The surface of the target that our binder covered was a patch of strong charges around a small greasy centre. On one side ran a helix with arginines R22, R23 and R25, leading into a loop from G26 to S29. Beside it sat I67, G68 and L69, then a helix carrying the acids E73 and E77. The flexible tail, from E80 to A87, lay at the edge. The target was a helix-turn-helix protein from Actinomycetes, a fold best known for binding DNA.

Target: MVRLPLSPSEVDRGKRLGMALRRGRGARSILDTALAAGISPETLRKIETGRIATPAFPTIAAVADAIGLSLDEVWAEVREPEQRRSA

The binder was an antibody Fv, a VH paired with a VL, and I number residues straight along each chain.

Starting design: VH: EVQLVESGGGVVQPGGSLRLSCVASGFTFSRTAFNWVRQAPGKGLEWVAFVRRRGTKQYYAESVRGRFTISRDDSKNTVFLQMDSLRPEDTAIYYCAKGGSPGSPYYGLEFLDHWGQGTLVTVSS VL: QSALTQPASVSGSPGQSITISCTGTSSDVEDLDFVSWYRQHPGEAPKAIIFDVSKRPSGISNRFSGSKFGNTASLTISGLQAEDEADYYCAALVSPQRLLFGGGTKVTVL

A model of the two together, with the target as the first chain:
Amino acid sequence: MVRLPLSPSEVDRGKRLGMALRRGRGARSILDTALAAGISPETLRKIETGRIATPAFPTIAAVADAIGLSLDEVWAEVREPEQRRSA
Amino acid sequence: EVQLVESGGGVVQPGGSLRLSCVASGFTFSRTAFNWVRQAPGKGLEWVAFVRRRGTKQYYAESVRGRFTISRDDSKNTVFLQMDSLRPEDTAIYYCAKGGSPGSPYYGLEFLDHWGQGTLVTVSS
Amino acid sequence: QSALTQPASVSGSPGQSITISCTGTSSDVEDLDFVSWYRQHPGEAPKAIIFDVSKRPSGISNRFSGSKFGNTASLTISGLQAEDEADYYCAALVSPQRLLFGGGTKVTVL
């Protein structure tokens, strides 16, 4: 069965997940990180940019392990929506 | 206006302890992460410690791990640095710095958008 | 700190442009997407001038610009003025739990 389209809130949560993982990688190589996580660098970049908004849980866990974040730390960043600022 | 005001610096003998305070105003304290950054006389900046928003996580530079404890009291808008087992190489100006606001891609460690004036710690032998 | 290398000093004449480099020297400091820059006048606290490689906080002159190429981030100061004479530090997030500063660069206005 094909999944239903993602809601705006699910898309936004996927972007927050991607950002949390990208910031967790920091200055480290995307190639080395993707190899450590057992995925391609292309897949990791899609996750980091939110193009893959709902990666499988084992993939999230493998990336978190590769960058040194616990799943609790990842979830803490995902569950707090970004607040907007006025200029 | 964002303000960060450090206090609690002073002169202490090696092996002694000090507790620094950083009182903050002008922004939502509970949603903001804080850092301590130090600068030894005539030297560069060295990141020391981090406390996540709402105090859920703390991180330390290897040079201070096990000796320093960062904490926060959100009811008083205050960040603390408890410094134990002080050494002469801990002599520095200690700055309190905040991460960017939650509505910015800069929060936590990767960008220190406002800094206090610093408080001097001297560990003399 | 050897993993982020800055020149010890850079000088320029008023009105000129200068560039300060910040180079990662290991695989742990290779992808500099979250580099920030701080200016420190003598006797004062550091002030943030660049974040995310090239973005300026509110109130920072457009004479300050940032870029990156490969494992090197750069800060460029155009229209150099006497007030630009200060120490400049780059910083990068090297792990989720650690921020690293470069060694600093003293800018002298001739």
């Amino acid at each position: 069965m094909v999944r239903l389209p993602l809601s705006p809130s699910e898309v936004d949560r996927g972007k927050r997940l991607g950002m949390a993982l990208r910031r967790g990688r920091g200055a480290r190589s995307i190639l080395d990180t993707a190899l450590a996580a057992g995925i391609s660098p292309e897949t990791l970049r899609k996750i980091e940019t939110g193009r893959i908004a709902t990666p499988a849980f084992p993939t999230i866990a493998a990336v978190a392990d590769a960058i040194g974040l616990s799943l609790d730390e990842v979830w803490a960043e995902v569950r707090e929506p970004e607040q907007r600022r006025s200029a | 206006e964002v303000q960060l005001v450090e206090s609690g610096g002073g002169v202490v003998q090696p092996g002694g302890s000090l507790r620094l305070s950083c009182v903050a105003s002008g922004f939502t304290f509970s949603r903001t992460a804080f850092n301590w950054v130090r600068q030894a006389p005539g030297k560069g900046l060295e990141w020391v410690a981090f406390v996540r928003r709402r105090g859920t996580k703390q991180y330390y530079a290897e040079s201070v791990r096990g000796r320093f404890t960062i904490s926060r009291d959100d009811s008083k808008n205050t960040v603390f640095l408890q410094m134990d087992s002080l050494r002469p190489e801990d002599t520095a100006i200690y700055y309190c710095a905040k991460g960017g606001s939650p509505g910015s891609p800069y929060y936590g460690l990767e960008f220190l958008d406002h800094w206090g004036q610093g408080t001097l710690v001297t560990v003399s032998s | 700190q050897s993993a982020l290398t800055q020149p010890a000093s850079v000088s320029g004449s008023p009105g000129q442009s200068i560039t300060i480099s910040c180079t990662g020297t290991s695989s742990d400091v290779e992808d500099l997407d979250f580099v920030s820059w701080y200016r420190q006048h003598p006797g004062e606290a550091p002030k943030a001038i660049i974040f995310d490689v090239s973005k300026r906080p509110s109130g920072i002159s457009n004479r300050f610009s940032g870029s990156k190429f490969g494992n090197t981030a750069s800060l460029t100061i155009s229209g150099l003025q006497a007030e630009d004479e200060a120490d400049y530090y780059c910083a990068a997030l090297v792990s989720p739990q650690r921020l690293l500063f470069g060694g600093g660069t003293k800018v002298t206005v001739l």

All the structures and binding effects I describe were computed; plausible as they may be, none has been measured.

In the starting model, VH R52 and R53 in CDR-H2 formed salt bridges with the target's acids, while VL D31 and D33 in CDR-L1 did the same with its arginines. CDR-H3 and CDR-L3 lay between them.

Trial 1 was the mutation VH Y107F, in CDR-H3. Y107 hydrogen-bonded to target E77 and packed against it. Predicted binding was stronger, and Y107F became the current lead. F107 kept the packing on E77 without the hydrogen bond, and VH R31 gained one to target Q83. Perhaps the tyrosine's polar hydroxyl was simply not needed here.

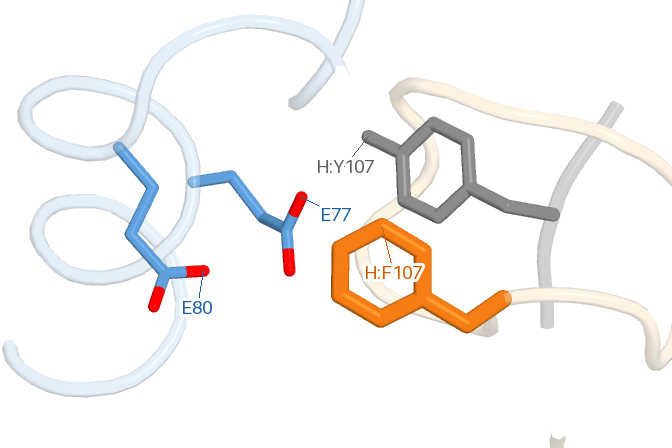
VH Y107F, with the old side chain in gray, the new one in orange and target residues E77 and E80 in blue. In every panel, a dashed line is a polar contact in that particular model; the text counts only contacts that most of the models share.

Trial 2 was VL D31R, in CDR-L1. D31 formed salt bridges with target R22 and R25, and its backbone paired with A27. The mutant was a far poorer predicted binder, so the current lead stayed. The model gave no trustworthy placement, so new contacts can't be read. The likely reason is charge: an arginine would repel the arginines that D31 had attracted.

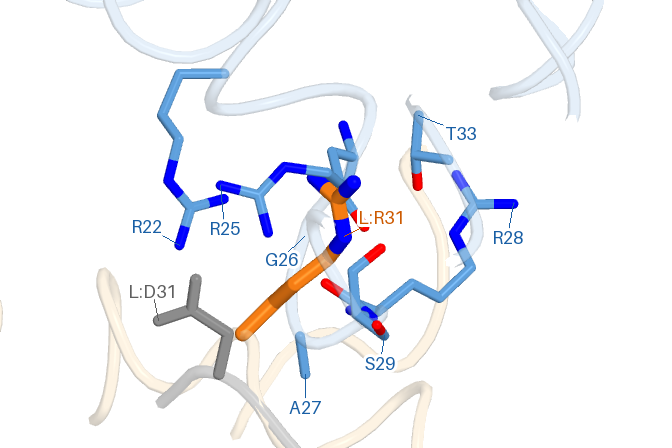
VL D31R laid onto the earlier design's pose, near target R22, R25 and A27.

Trial 3 was VL D52F, in CDR-L2, where D52 made a salt bridge with target R23. Predicted affinity decreased sharply, and the lead was kept. Again the pose was too uncertain to interpret. Phenylalanine carries no charge, so the loss of the pairing with R23 probably mattered.

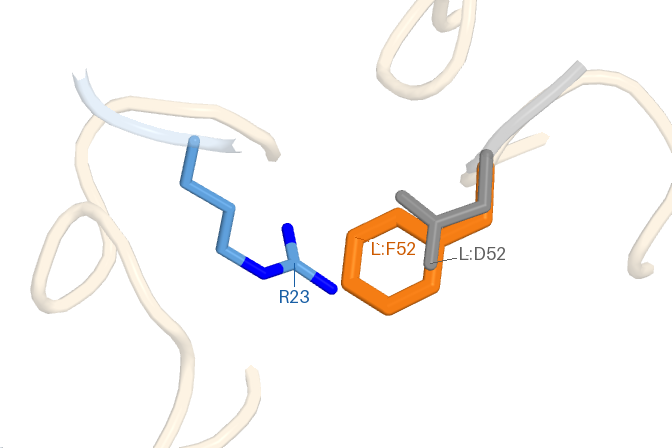
VL D52F laid onto the earlier design's pose, beside target R23.

Trial 4 joined two VH mutations, R31H+R52W. R31, in CDR-H1, hydrogen-bonded to target Q83; R52, in CDR-H2, formed a salt bridge with E77. The modelled interface deteriorated badly, without a dependable pose, and the lead stood. Tryptophan cannot supply the positive charge that faced E77, which may be part of the story, but the two changes were never separated.

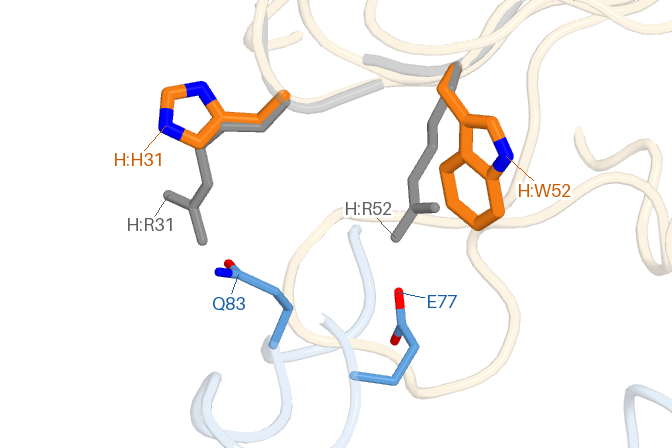
VH R31H+R52W laid onto the earlier design's pose, with target E77 and Q83.

Trial 5 combined VH Y106I, in CDR-H3, with VL L93Q, in CDR-L3. Y106 made only slight contact with target A20, R23 and L69, while L93 paired with A27 through its backbone. Together they improved the modelled interface, and the pair entered the current lead. I106 now packed on L69, E73 and E77, and Q93 kept the backbone pairing. Nearby, VH S104 hydrogen-bonded to E77 and P105 packed on A76. A compact greasy side chain plausibly suits the neighbourhood of L69, though this trial can't divide the credit.

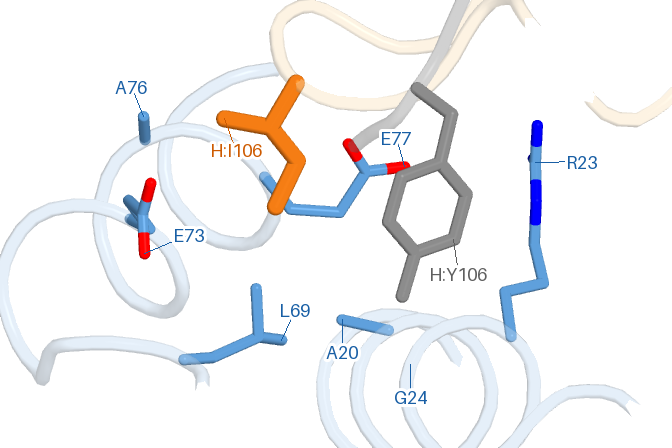
VH Y106I, with target L69, E73 and E77 among the residues drawn.

Trial 6 was VH P105L+VL P96L. P105, in CDR-H3, packed on target A76 and E77; P96, in CDR-L3, packed on G24, I67 and L69. Predicted binding was about unchanged, so the lead remained. L105 held A76 and added a backbone hydrogen bond to E77. L96 kept G24 and L69, but VL Q97 lost its hydrogen bond to the backbone of G68. Both swaps exchanged one apolar residue for another, which may be why little changed.

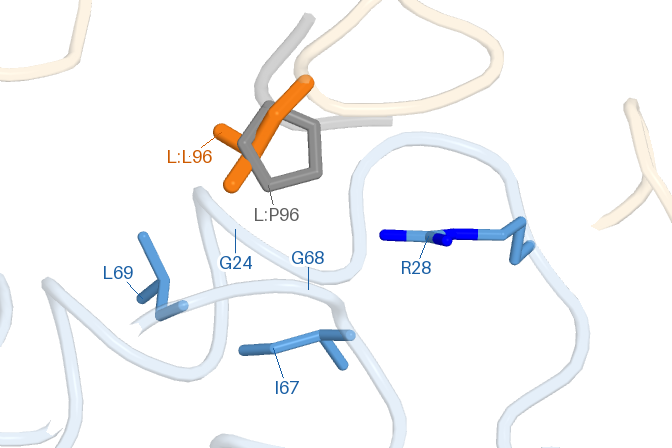
VL P96L, with target G24, I67 and L69 among the residues drawn.

Trial 7 was VH P105Y+I106D, neighbours in CDR-H3. P105 packed on target A76 and E77, and I106 on L69, E73 and E77. This was a poorer predicted binder, and the lead was retained. Y105 moved to R16 and M19, while D106 made only slight contact with R23. E110 and VL Q93 gained contacts with R23, but S104 lost its hydrogen bond to E77 and F107 its packing on R23. An acid probably sits badly where I106 had met a leucine and two glutamates, though Y105 may share the blame.

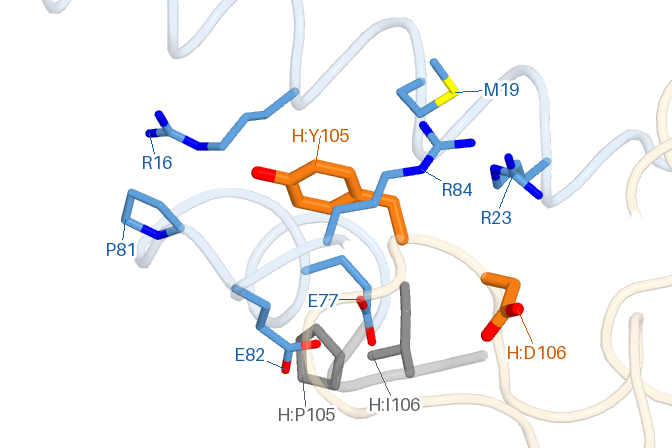
VH P105Y+I106D, the old binder laid onto the new pose, near target R16, M19, R23 and E77.

Trial 8 was VH K57R, in CDR-H2. K57 had packed on target E73 in the starting model, but in the current lead it had no steady contact. Predicted affinity was essentially level, and the lead did not change. R57 touched E73 lightly, and VL F51 packed on S86. Lysine and arginine are both positively charged, so a small effect is unsurprising.

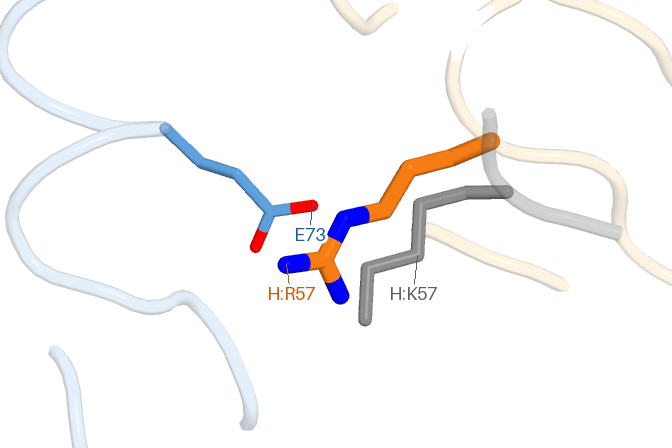
VH K57R, with target E73.

Trial 9 was VL D28E, in CDR-L1, where D28 lightly touched target A27 and R28. The prediction barely moved, and the lead held. E28 made the same light contacts, while Q93 gained a hydrogen bond to the backbone of R23. The charge was preserved, which fits the flat result.

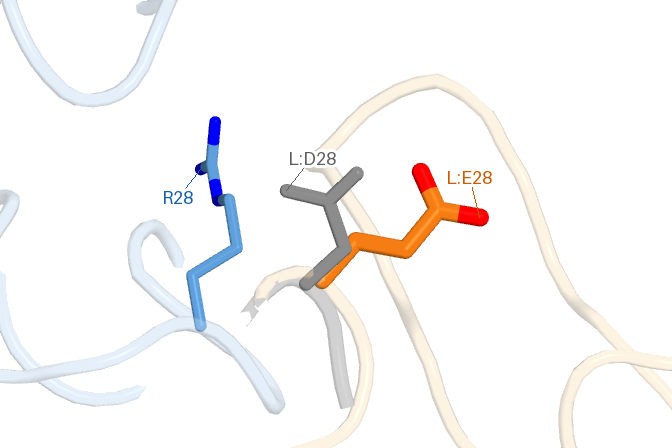
VL D28E, with target R28.

Trial 10 was VH G103I+VL D28T. G103, in CDR-H3, had no steady target contact, and D28 again touched A27 and R28 lightly. The result was a near tie, leaving the lead in place. I103 still found no steady partner, T28 made the same light contacts, and Q93 again bonded to the backbone of R23. Both positions seem marginal to the interface, so their chemistry may matter little.

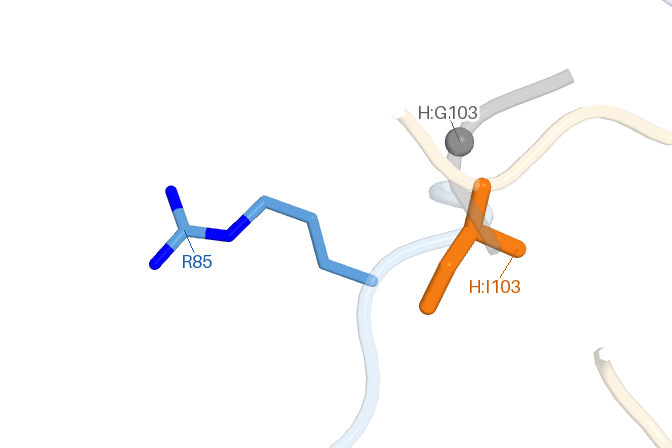
VH G103I, with target R85.

Trial 11 was VL V29R+F34D, both in CDR-L1. V29 lightly touched target A27; F34 packed on R22 and R23. Predicted binding was far weaker, and the lead was untouched. No reliable pose emerged. R29 would add positive charge beside an arginine-rich stretch, a likely handicap, but the loss of F34's aromatic ring can't be judged separately.

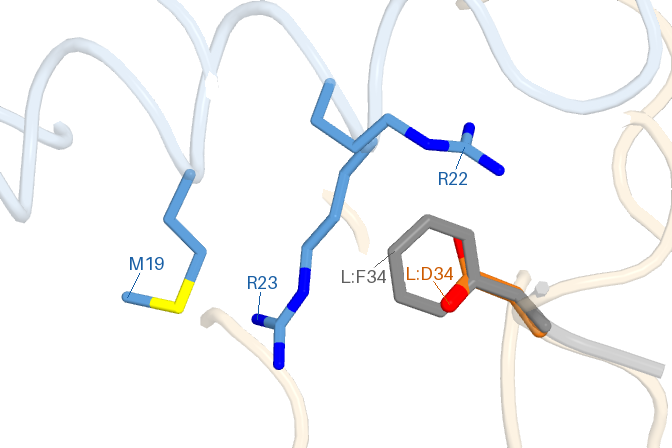
VL F34D, with target M19, R22 and R23.

Trial 12 was VH S104Y+VL L32F. S104, in CDR-H3, hydrogen-bonded to target E77, and L32, in CDR-L1, brushed A27. As a predicted binder it was on a par with the lead, which stayed. Y104 packed on R23, and F32 had no steady contact. R53 gained a salt bridge with E77 and I106 reached M19 and A20, but I106 left L69 and P105 lost A76 and E77. Gains and losses may have cancelled.

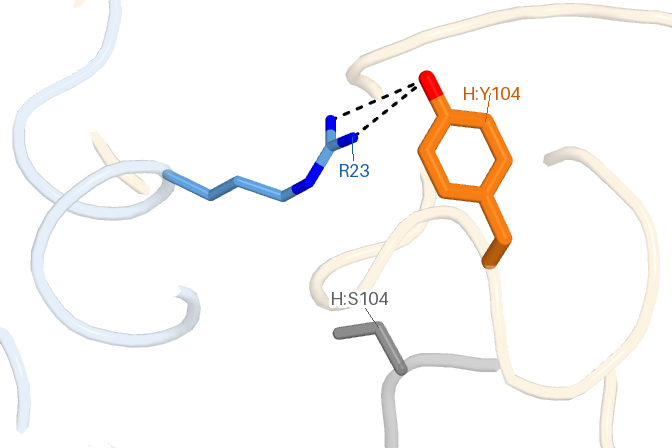
VH S104Y, the old binder laid onto the new pose, beside target R23.

Trial 13 was VL L32I+D33G. L32 brushed target A27; D33 packed on R22 and formed a salt bridge with it. The modelled interface was neither clearly better nor worse, so the lead carried on. I32 had no steady contact and G33 only grazed R22. V29 packed on A27 and Q93 bonded to the backbone of R23, yet E30 came close to the like-charged D32, and S27 lost its backbone pairing with S29. These contacts don't explain why losing the salt bridge cost so little.

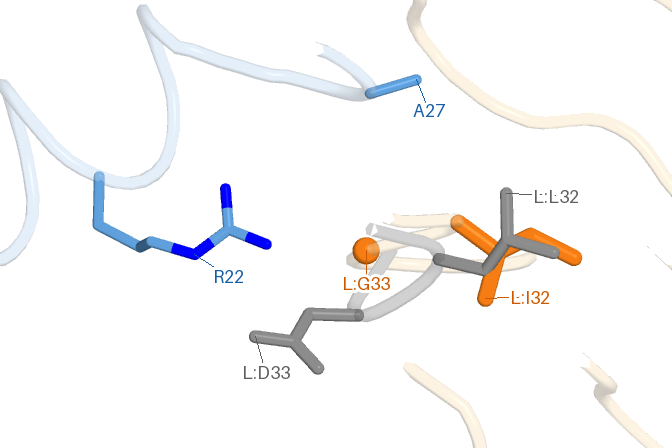
VL L32I+D33G, with target R22 and A27.

Trial 14 was VL D33M, at the same salt-bridging position opposite target R22. Predicted affinity decreased, and the lead was kept. M33 only grazed R22; D31 packed on A27, but S27 again lost its pairing with S29. Since glycine had been tolerated alongside L32I, missing charge alone is a thin explanation. A larger greasy side chain facing an arginine may be the added problem.

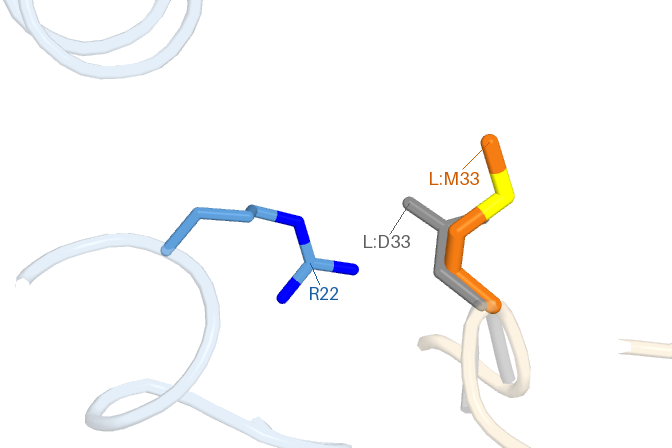
VL D33M, with target R22.

Trial 15 was VL P96W, where P96 packed on target G24, I67 and L69. It was a poorer predicted binder, and the lead survived. W96 packed on G24, L69 and E73 and hydrogen-bonded to E73. Meanwhile VH P105 lost A76 and E77, and I106 lost E73. The tryptophan's bulk perhaps disturbed neighbouring CDR-H3 contacts worth more than its own.

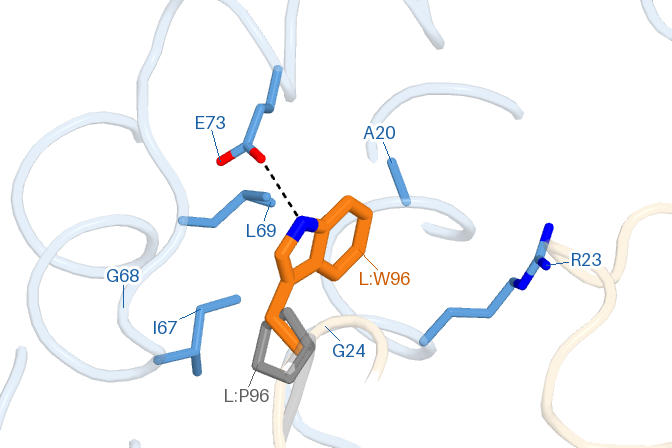
VL P96W, with target G24, I67, L69 and E73 among the residues drawn.

Trial 16 was VH K57R+VL P96L. K57 had no steady target contact, and P96 packed on G24, I67 and L69. Predicted binding was stronger, and both mutations joined the current lead. R57 lightly touched G68, L69, S70 and E73; L96 lightly touched A66, I67 and G68. I106 packed on R23, D31 on A27, and Q93 hydrogen-bonded to the backbone of G24. Against that, P105 lost A76, I106 lost E73, and Q97 lost its bond to the backbone of G68. The contacts don't clearly explain the gain, and K57R alone had been neutral.

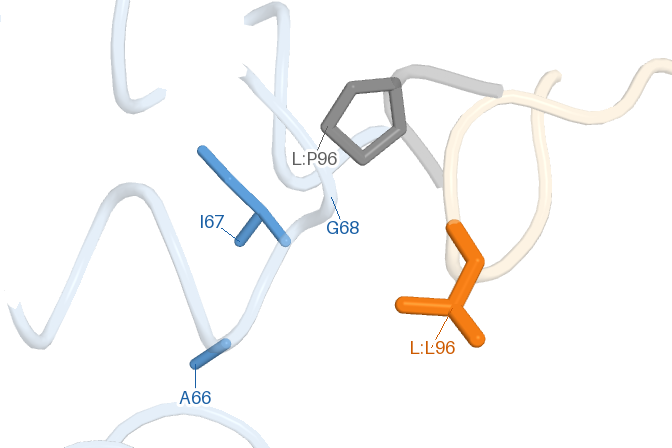
VL P96L, the old binder laid onto the new pose, with target A66, I67 and G68.

That version was the overall best, and its predicted binding was far stronger than the starting design's. It carried VH K57R, Y106I and Y107F, with VL L93Q and P96L.

Final design: VH: EVQLVESGGGVVQPGGSLRLSCVASGFTFSRTAFNWVRQAPGKGLEWVAFVRRRGTRQYYAESVRGRFTISRDDSKNTVFLQMDSLRPEDTAIYYCAKGGSPGSPIFGLEFLDHWGQGTLVTVSS VL: QSALTQPASVSGSPGQSITISCTGTSSDVEDLDFVSWYRQHPGEAPKAIIFDVSKRPSGISNRFSGSKFGNTASLTISGLQAEDEADYYCAAQVSLQRLLFGGGTKVTVL

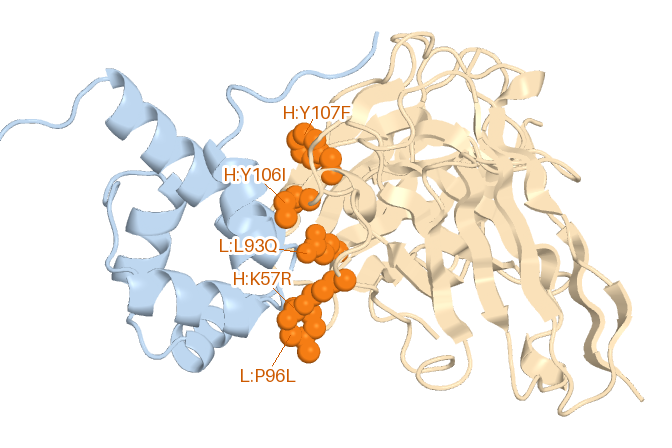
The whole final complex, target pale blue and binder pale orange, with side chains that differ from the start as orange spheres.

So what does this target want from a binder? The predictions favored matching its charges. Opposite the arginines, VL D31 and D52 should stay acidic; reversing the first or neutralizing the second was costly. VL D33 also paired with R22, but glycine passed there alongside L32I, while methionine did not. Opposite the acids, VH R52 and R53 supplied positive charge. R52W hurt only in company with R31H, and R53 was never mutated.

In CDR-H3, the predictions favored phenylalanine over tyrosine at VH 107, tested alone. At 106 they leaned towards isoleucine and away from aspartate, though both came with partners. At VL 96, a modest apolar residue looked right and tryptophan too much; leucine was only tested in company. VL Q93 reached the target's backbone in the final model, but its share of the gain is unknown. VL F34 packed on R22 and R23, so an aromatic there is worth keeping, with the caution that its mutation was paired.

VH 103 and VL 28 and 32 looked forgiving. What to avoid, on these predictions, is positive charge beside the target's arginines, acid beside its glutamates, and bulk that disturbs CDR-H3.